One lysine on a helix of the target, a DUF465 domain-containing protein from unclassified Acidobacteriota, met the starting antibody Fv in three ways: through packing, a hydrogen bond and a salt bridge.

Target sequence: MDRSLEELKQELIATNEEFSRLAKEHSEHKRRLEELYQHPHLSTANRVEEVNLKKRKLYLKDQMERILQKHKKEMVA

Starting Fv: VH: QVQLQQPGTELVNPGASLKMSCKTSGYTFAFYTMHWVKQTPGQGLEWIGAIDLEEDEISYSQKFKGKATLTTDTSSSTAYMQLSSLTSEDSAVYYCARDSAIGLAYWGQGTSVTVSS VL: QIVLTQSPSSLAVSVGEKVTLSCKSSQSLNKNGRALADLAWYQQKSGRSPKLLLHWASSRYSGVPDRFTGSGSGTDFTLTISSVKAEDLAVYYCQQSEDDPYTFGGGTKLEIK

Predicted structure:
């Protein structure tokens, strides 16, 4: 287990408003995807929602990575 | 710029162990899963396993349990794979590749391992 | 584990021809009725590492020419190259990430003649 990554994430959730919003939204999209997978009746609306949730979740992870990289640079400096 | 750097060639004796590196840069090392893939002319691409530091999980293909051991050094952003009890059947190119939600988008250049007979 | 079977194992075509490569999975890659199949396609040129071409069966990775198209769902997938170029000489692999362990197909070697 890499405790320093989890510690860094918890620090940023507490201290960085943007990171906190991204992490919350990422978790919500993950939860919604899990709900969709538990109900496999795929209407057109549900298929579109699944695709949009996956794309948005990917975007959110990328934005969280950018903030993590910036924070790491500031810690070294 | 995501980069995965592997040594190009390793020559090793039968029965030895080899620990090969995958040094990364350009991303938060522990945020993503590192995968390892073996390639031979007869077997093509074979997934060896993955180490997921975010979820603290290590997975191995059944074929490689007991052969491969995956570790990391987060202070140097480096993933490692150790191969034990080498035989000529372990001669192959070994890749590290970083996971993403869209597949394995970033690959090292591969380490060509030759086990001398 | 999920077995991916690619066909043909090799083929030779002329520049400008259309090629269709097959990847068949032993299990559905749209488990639980998921909308997107967890199937990727890779191109590997001699002496190089694999390069991601397509993901989710049909979505092109950044920088991949539009002559590469993917289709399929469930267990049957195809990669189509609409007008083959000389630089497309490579081995093409499909790969599933639906279940651990991840697995690859045996590859299709495309030669240009």
């Amino acid at each position: 287990m890499d405790r320093s990554l989890e510690e860094l994430k918890q620090e940023l959730i507490a201290t960085n408003e943007e990171f906190s919003r991204l992490a919350k939204e990422h978790s919500e999209h993950k939860r919604r995807l899990e709900e969709l997978y538990q109900h496999p009746h795929l209407s057109t609306a549900n298929r579109v929602e699944e695709v949009n949730l996956k794309k948005r979740k990917l975007y959110l992870k990328d934005q969280m990575e950018r903030i993590l990289q910036k924070h790491k640079k500031e810690m070294v400096a | 710029q995501v980069q995965l750097q592997q040594p190009g060639t390793e020559l090793v004796n039968p029965g030895a162990s080899l620990k090969m590196s995958c040094k990364t840069s350009g991303y938060t090392f522990a945020f993503y899963t590192m995968h390892w893939v073996k390639q031979t002319p007869g077997q093509g691409l074979e997934w060896i396993g993955a180490i997921d530091l975010e979820e603290d999980e290590i997975s191995y293909s059944q074929k490689f349990k007991g052969k491969a051991t995956l570790t990391t050094d987060t202070s140097s952003s480096t993933a490692y794979m150790q191969l034990s009890s080498l035989t000529s059947e372990d001669s192959a190119v070994y890749y590290c590749a970083r996971d993403s939600a869209i597949g394995l988008a970033y690959w090292g250049q591969g380490t060509s391992v030759t086990v001398s007979s | 584990q999920i077995v991916l079977t690619q066909s043909p194992s090799s083929l030779a075509v002329s520049v400008g021809e259309k090629v269709t490569l097959s990847c068949k999975s032993s299990q559905s890659l749209n488990k639980n009725g998921r909308a997107l199949a967890d199937l990727a396609w890779y191109q590997q040129k001699s002496g190089r590492s694999p390069k991601l071409l397509l993901h989710w069966a049909s979505s092109r990775y950044s920088g991949v020419p539009d002559r590469f198209t993917g289709s399929g769902s469930g267990t049957d997938f195809t990669l189509t190259i609409s007008s083959v170029k000389a630089e497309d000489l490579a081995v093409y692999y499909c790969q599933q990430s639906e279940d651990d362990p991840y697995t690859f197909g045996g590859g299709t070697k495309l030669e240009i003649k």

None of these antibodies was made or assayed, so all structures and binding effects are predictions. Numbering runs sequentially along each chain, and residues without a heavy-chain or light-chain label belong to the target.

That lysine, Lys61, paired with heavy-chain Glu54 and hydrogen-bonded to the backbone of heavy-chain Phe31, which lay against Lys61, Met64, Glu65 and Leu68. Nearby, heavy-chain Tyr32 rested on Glu65, while heavy-chain Thr28 touched Leu5 and hydrogen-bonded to Glu65 and Gln69. This design was the first incumbent, the running best against which variants were judged.

## Heavy-chain Tyr27Arg

Heavy-chain Tyr27Arg, in CDR-H1, was expected to reduce affinity. The tyrosine had only grazed Glu65 and Gln69, yet the variant could not be placed reliably on the target. The ring may have supported the loop's shape.

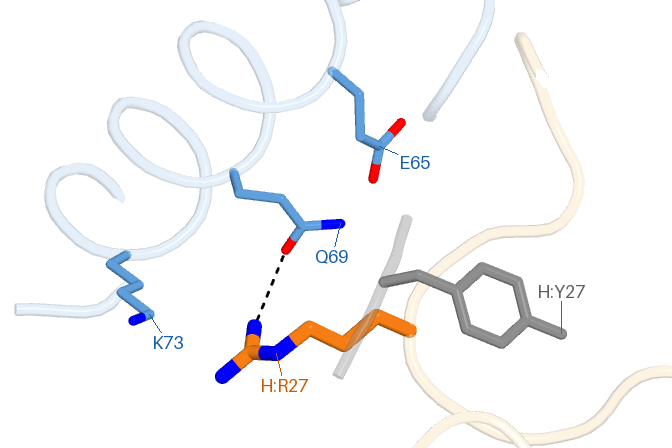
Heavy-chain Tyr27Arg, with the old side chain gray, the new one orange, and target Glu65, Gln69 and Lys73 blue. In every panel, a dashed line is a polar contact in that particular model; the text counts only contacts that most of the models share.

## Heavy-chain Tyr27Gly and Ala30Leu

Combining heavy-chain Tyr27Gly and Ala30Leu weakened the modelled interaction. Both original residues made marginal contacts, the alanine with Asp2 and Leu5, and the variant had no dependable pose. Glycine may have loosened CDR-H1 or leucine crowded it; their effects could not be separated.

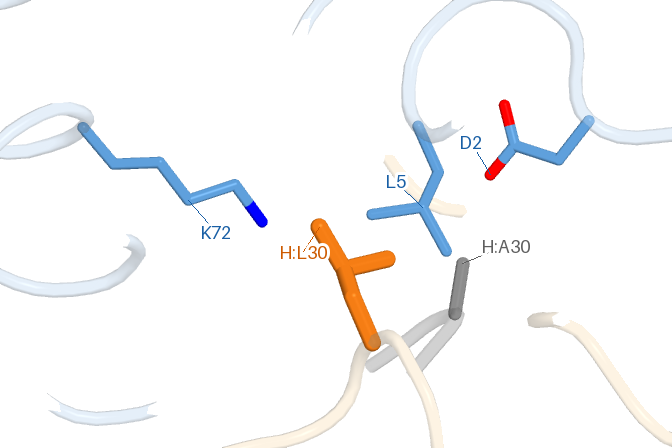
Heavy-chain Ala30Leu laid onto the earlier pose, with Asp2, Leu5 and Lys72.

## Light-chain Ser59Asp

In CDR-L2, light-chain Ser59Asp was expected to enhance affinity, and this variant became the incumbent. Serine had no consistent partner, whereas aspartate just reached Lys55. Elsewhere, heavy-chain Ile102 settled against Leu58 and light-chain Leu36 against Lys54. The negative charge plausibly drew the antibody toward this lysine-rich stretch.

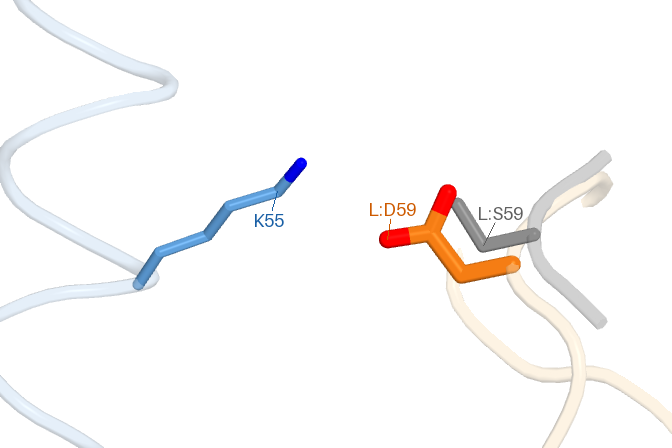
Light-chain Ser59Asp beside Lys55.

## Heavy-chain Tyr32Lys

The modelled interaction became much weaker with heavy-chain Tyr32Lys. This CDR-H1 tyrosine had lain against Lys61 and Glu65, and no reliable pose survived its replacement. Lysine probably failed to replace the ring's broad surface and may have repelled Lys61.

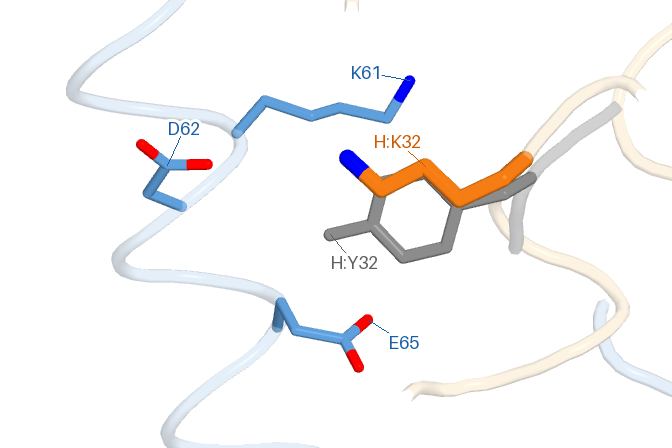
Heavy-chain Tyr32Lys with Lys61, Asp62 and Glu65.

## Light-chain Asp38Arg

Light-chain Asp38Arg, a charge reversal in CDR-L1, was expected to reduce affinity sharply. Aspartate had sat just within reach of Lys54, and the variant's placement was uncertain. Turning an attraction to that lysine into repulsion was a likely cause.

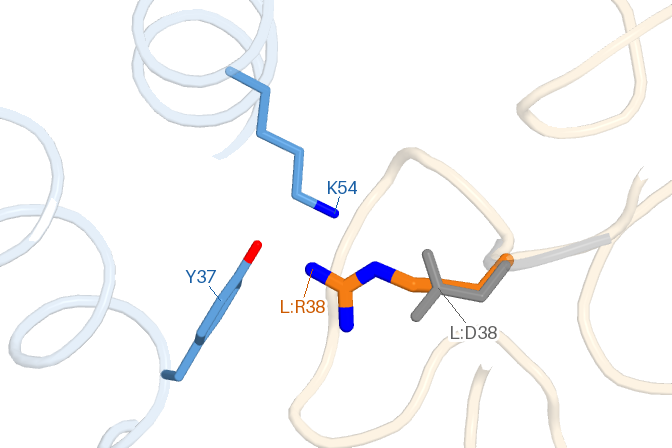
Light-chain Asp38Arg laid onto the earlier pose, with Tyr37 and Lys54.

## Light-chain Ala35Arg

With light-chain Ala35Arg, the modelled interaction got weaker. The CDR-L1 alanine had nestled against Arg47, its backbone hydrogen-bonding to Glu50. Arginine kept neither contact, perhaps being too long and too positive to sit beside Arg47. The pose shifted, and distant CDR-H1 both gained and lost contacts.

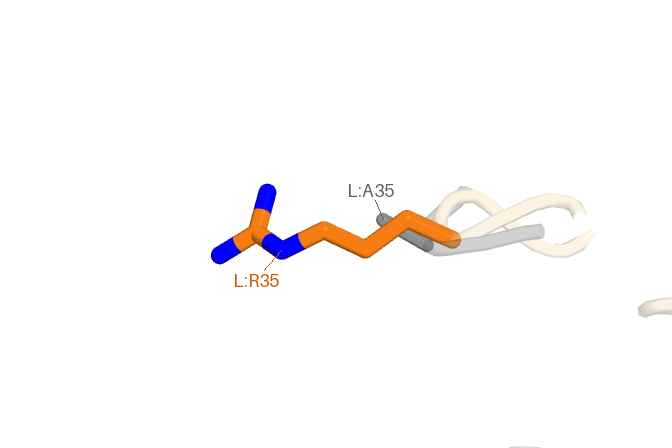
Light-chain Ala35Arg, with the old binder laid onto the new pose.

## Heavy-chain Phe31Tyr

Heavy-chain Phe31Tyr left predicted affinity about the same and was not kept. Tyrosine preserved the backbone hydrogen bond and the packing against Leu5, Lys61, Glu65 and Leu68, but lost Met64. This largely nonpolar patch seemed to accept either ring without rewarding a hydroxyl.

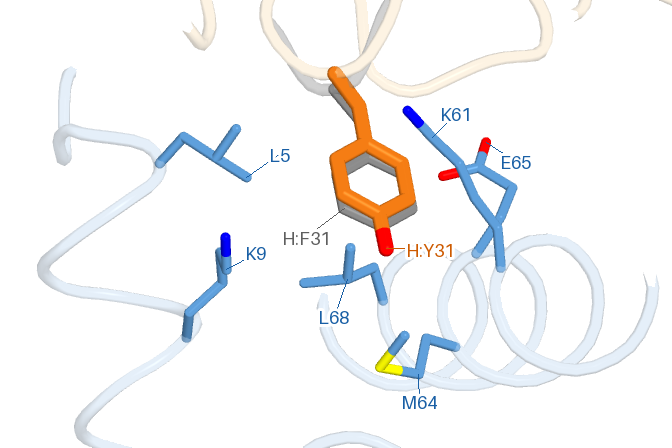
Heavy-chain Phe31Tyr among Leu5, Lys9, Lys61, Met64, Glu65 and Leu68.

## Heavy-chain Ile102Met

A large drop in expected affinity followed heavy-chain Ile102Met in CDR-H3. Isoleucine had leaned on Leu58, but methionine found no lasting contact, and heavy-chain Ala30 also left Leu5. The branched side chain may have held this arrangement better than a flexible one.

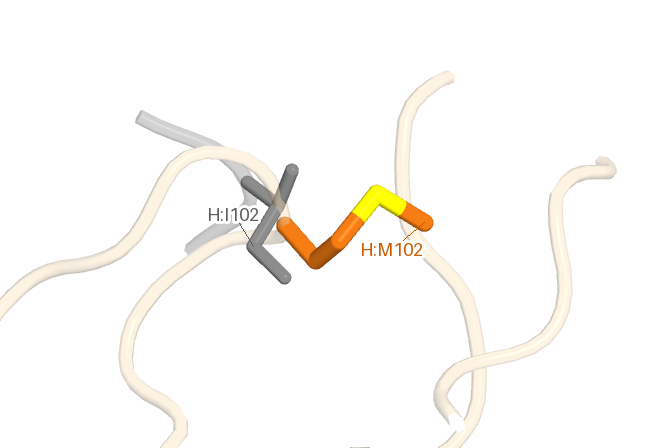
Heavy-chain Ile102Met, with the old binder superimposed on the new pose.

## Heavy-chain Tyr27Asp

Heavy-chain Tyr27Asp greatly weakened the modelled interaction. Tyrosine had skimmed Glu65, Gln69 and Lys72; aspartate gave no trustworthy pose. Since both charges had now fared badly here, loss of the ring seemed the shared problem, possibly compounded by repulsion from Glu65.

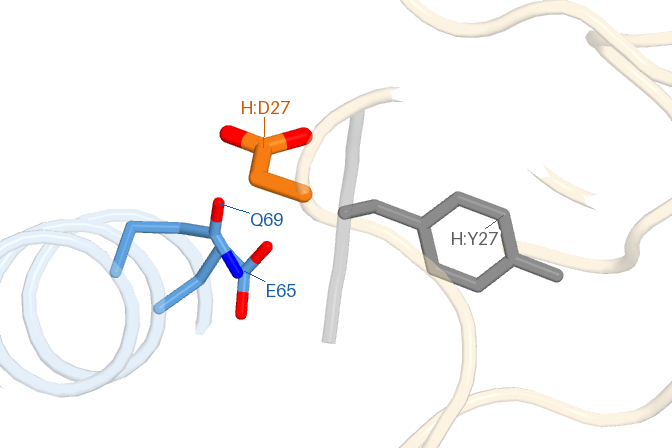
Heavy-chain Tyr27Asp laid onto the earlier pose, with Glu65 and Gln69.

## Heavy-chain Tyr32Trp

The modelled interaction got stronger with heavy-chain Tyr32Trp, which was carried forward. Tryptophan retained the packing against Lys61 and Glu65 and added a hydrogen bond to Glu65, while heavy-chain Thr28 gained contact with Leu68. Unlike lysine, the indole offered a flat face along with its donor, which probably suited this spot. Light-chain Arg34 also came near the similarly charged Lys54.

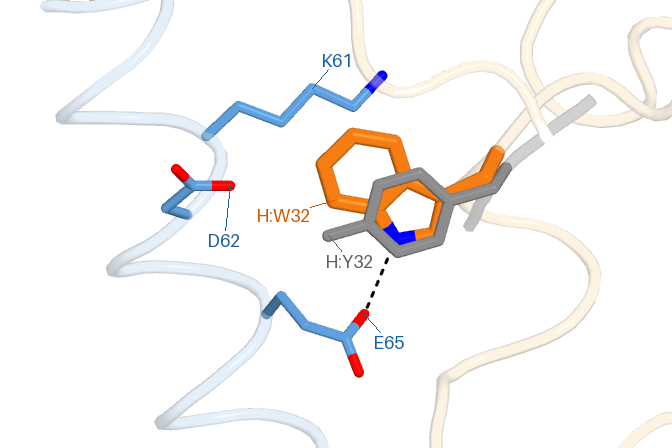
Heavy-chain Tyr32Trp with Lys61, Asp62 and Glu65.

## Light-chain Asp59Trp

Light-chain Asp59Trp made little difference to expected affinity, so aspartate stayed. Tryptophan turned a glancing contact with Lys55 into packing against Val51 and Lys55, but light-chain Trp56 lost its hold on that lysine. Gain and loss may have cancelled.

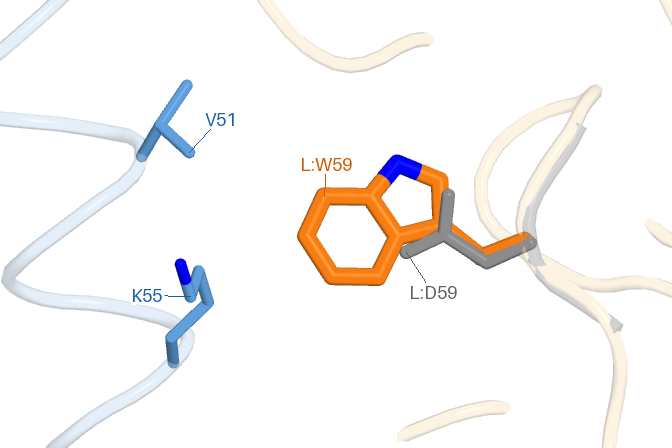
Light-chain Asp59Trp beside Val51 and Lys55.

## Light-chain Ala35Gly

Light-chain Ala35Gly was expected to reduce affinity greatly. The Arg47 packing and backbone bond to Glu50 vanished, and light-chain Arg34 stopped resting on Glu50. Together with the arginine result, this suggested a need for a small side chain without glycine's flexibility.

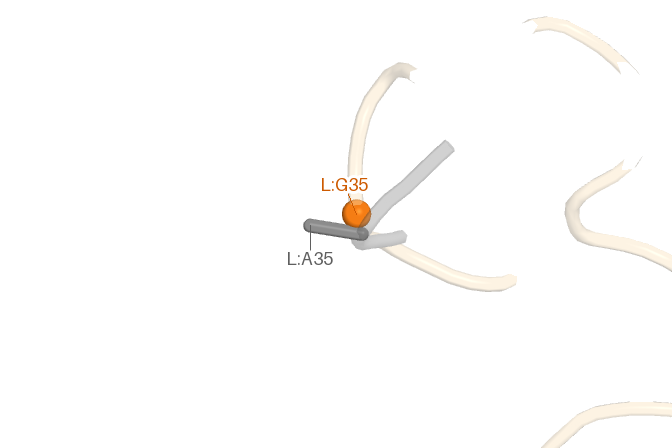
Light-chain Ala35Gly, with the old binder laid onto the new pose.

## Light-chain Trp56Asp

In CDR-L2, light-chain Trp56Asp weakened the modelled interaction. Tryptophan had covered Lys54 and Lys55; aspartate instead formed a salt bridge with Lys54, and light-chain Arg34 no longer sat close to that lysine. Better charge pairing apparently could not repay the lost packing.

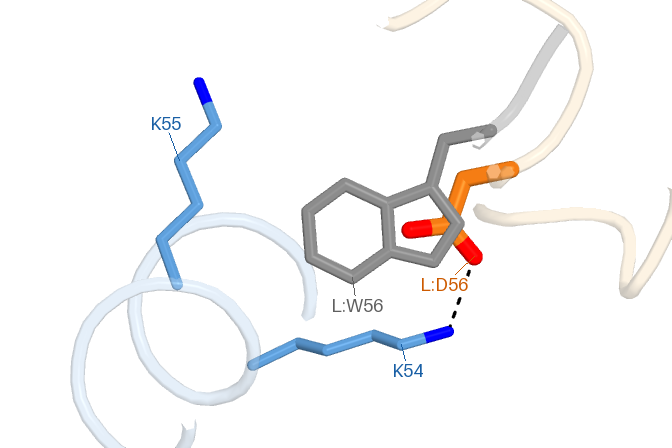
Light-chain Trp56Asp beside Lys54 and Lys55.

## Light-chain Arg34Ser

Predicted affinity was essentially unchanged by light-chain Arg34Ser, and the incumbent stood. Serine exchanged packing against Tyr37 and Glu50 for a hydrogen bond to Glu50 and removed the positive charge near Lys54. Light-chain Asn32 lost its bond to the Tyr37 backbone, completing what looked like an even trade.

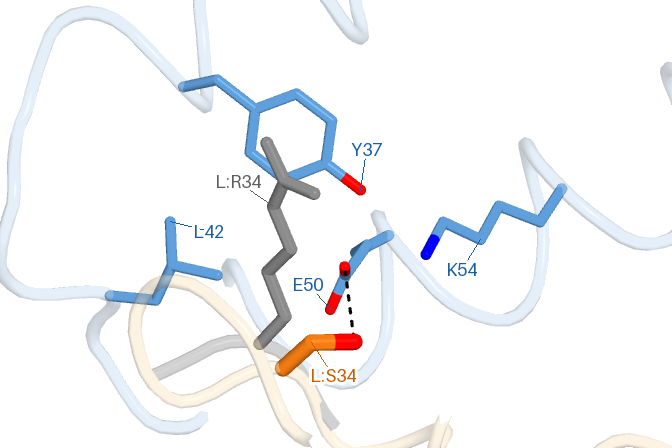
Light-chain Arg34Ser with Tyr37, Leu42, Glu50 and Lys54.

## Heavy-chain Asp52Asn and Ser100Arg

Together, heavy-chain Asp52Asn and Ser100Arg were expected to enhance affinity, and both were kept. The first position, in CDR-H2, had no stable target contact before or after. In CDR-H3, where serine had brushed Leu58, arginine lay against it and formed a salt bridge with Asp62.

Heavy-chain Ala101 and light-chain Trp56 also reached Leu58 as heavy-chain Ile102 left it. Light-chain Asn32 lost its Tyr37 bond, and light-chain Arg34 no longer crowded Lys54. Arginine offered the more visible explanation, but neither mutation was tried alone.

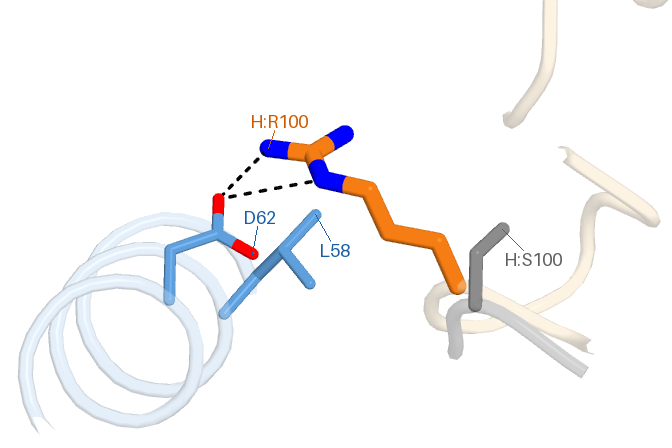
Heavy-chain Ser100Arg with Leu58 and Asp62.

## Light-chain Trp56Gln

The modelled interaction got weaker with light-chain Trp56Gln. Tryptophan had spanned Lys54, Lys55 and Leu58, whereas glutamine scarcely reached Lys54. Heavy-chain Ile102 replaced heavy-chain Ala101 on Leu58, heavy-chain Glu54 met Leu5, and light-chain Asp38 paired with Lys54. Again, new contacts seemed unable to make up for the ring.

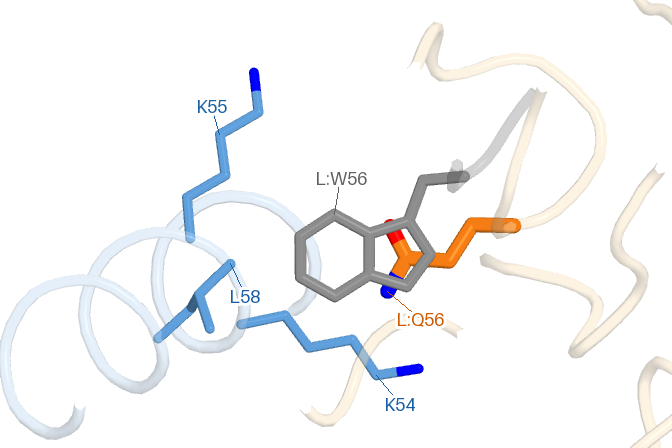
Light-chain Trp56Gln with Lys54, Lys55 and Leu58.

## The best design and what the target wants

The best design carried light-chain Ser59Asp and heavy-chain Tyr32Trp, Asp52Asn and Ser100Arg. Its modelled interaction was far stronger than that of the starting Fv, and its confidently predicted interface included a salt bridge from light-chain Asp59 to Lys55.

Final Fv: VH: QVQLQQPGTELVNPGASLKMSCKTSGYTFAFWTMHWVKQTPGQGLEWIGAINLEEDEISYSQKFKGKATLTTDTSSSTAYMQLSSLTSEDSAVYYCARDRAIGLAYWGQGTSVTVSS VL: QIVLTQSPSSLAVSVGEKVTLSCKSSQSLNKNGRALADLAWYQQKSGRSPKLLLHWASDRYSGVPDRFTGSGSGTDFTLTISSVKAEDLAVYYCQQSEDDPYTFGGGTKLEIK

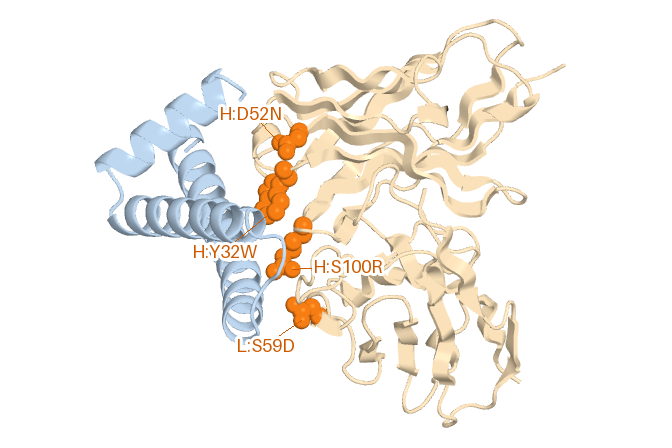
The whole final complex, with the target pale blue, the binder pale orange and the mutated side chains as orange spheres.

The predictions favored aromatic faces along the helix from Lys54 to Leu68, where even charged residues offered hydrocarbon stems for packing. That meant phenylalanine or tyrosine at heavy-chain 31 and tryptophan at heavy-chain 32 and light-chain 56, with heavy-chain Thr28 supplying hydrogen bonds to Glu65 and Gln69.

Around these, they favored matching charges: heavy-chain Glu54 facing Lys9 and Lys61, heavy-chain Glu55 facing Lys30, and heavy-chain Arg100, introduced with heavy-chain Asn52, facing Asp62. Light-chain 59 accepted aspartate or tryptophan beside Lys55, while light-chain 35 did best with alanine against Arg47 and Glu50.

The models argued against replacing the key rings with nonaromatic polar residues, putting arginine at light-chain 35 or 38, and putting glycine at light-chain 35. They also favored retaining heavy-chain Tyr27 and choosing isoleucine over methionine at heavy-chain 102. Sparse contact with this target did not make a residue safe to change.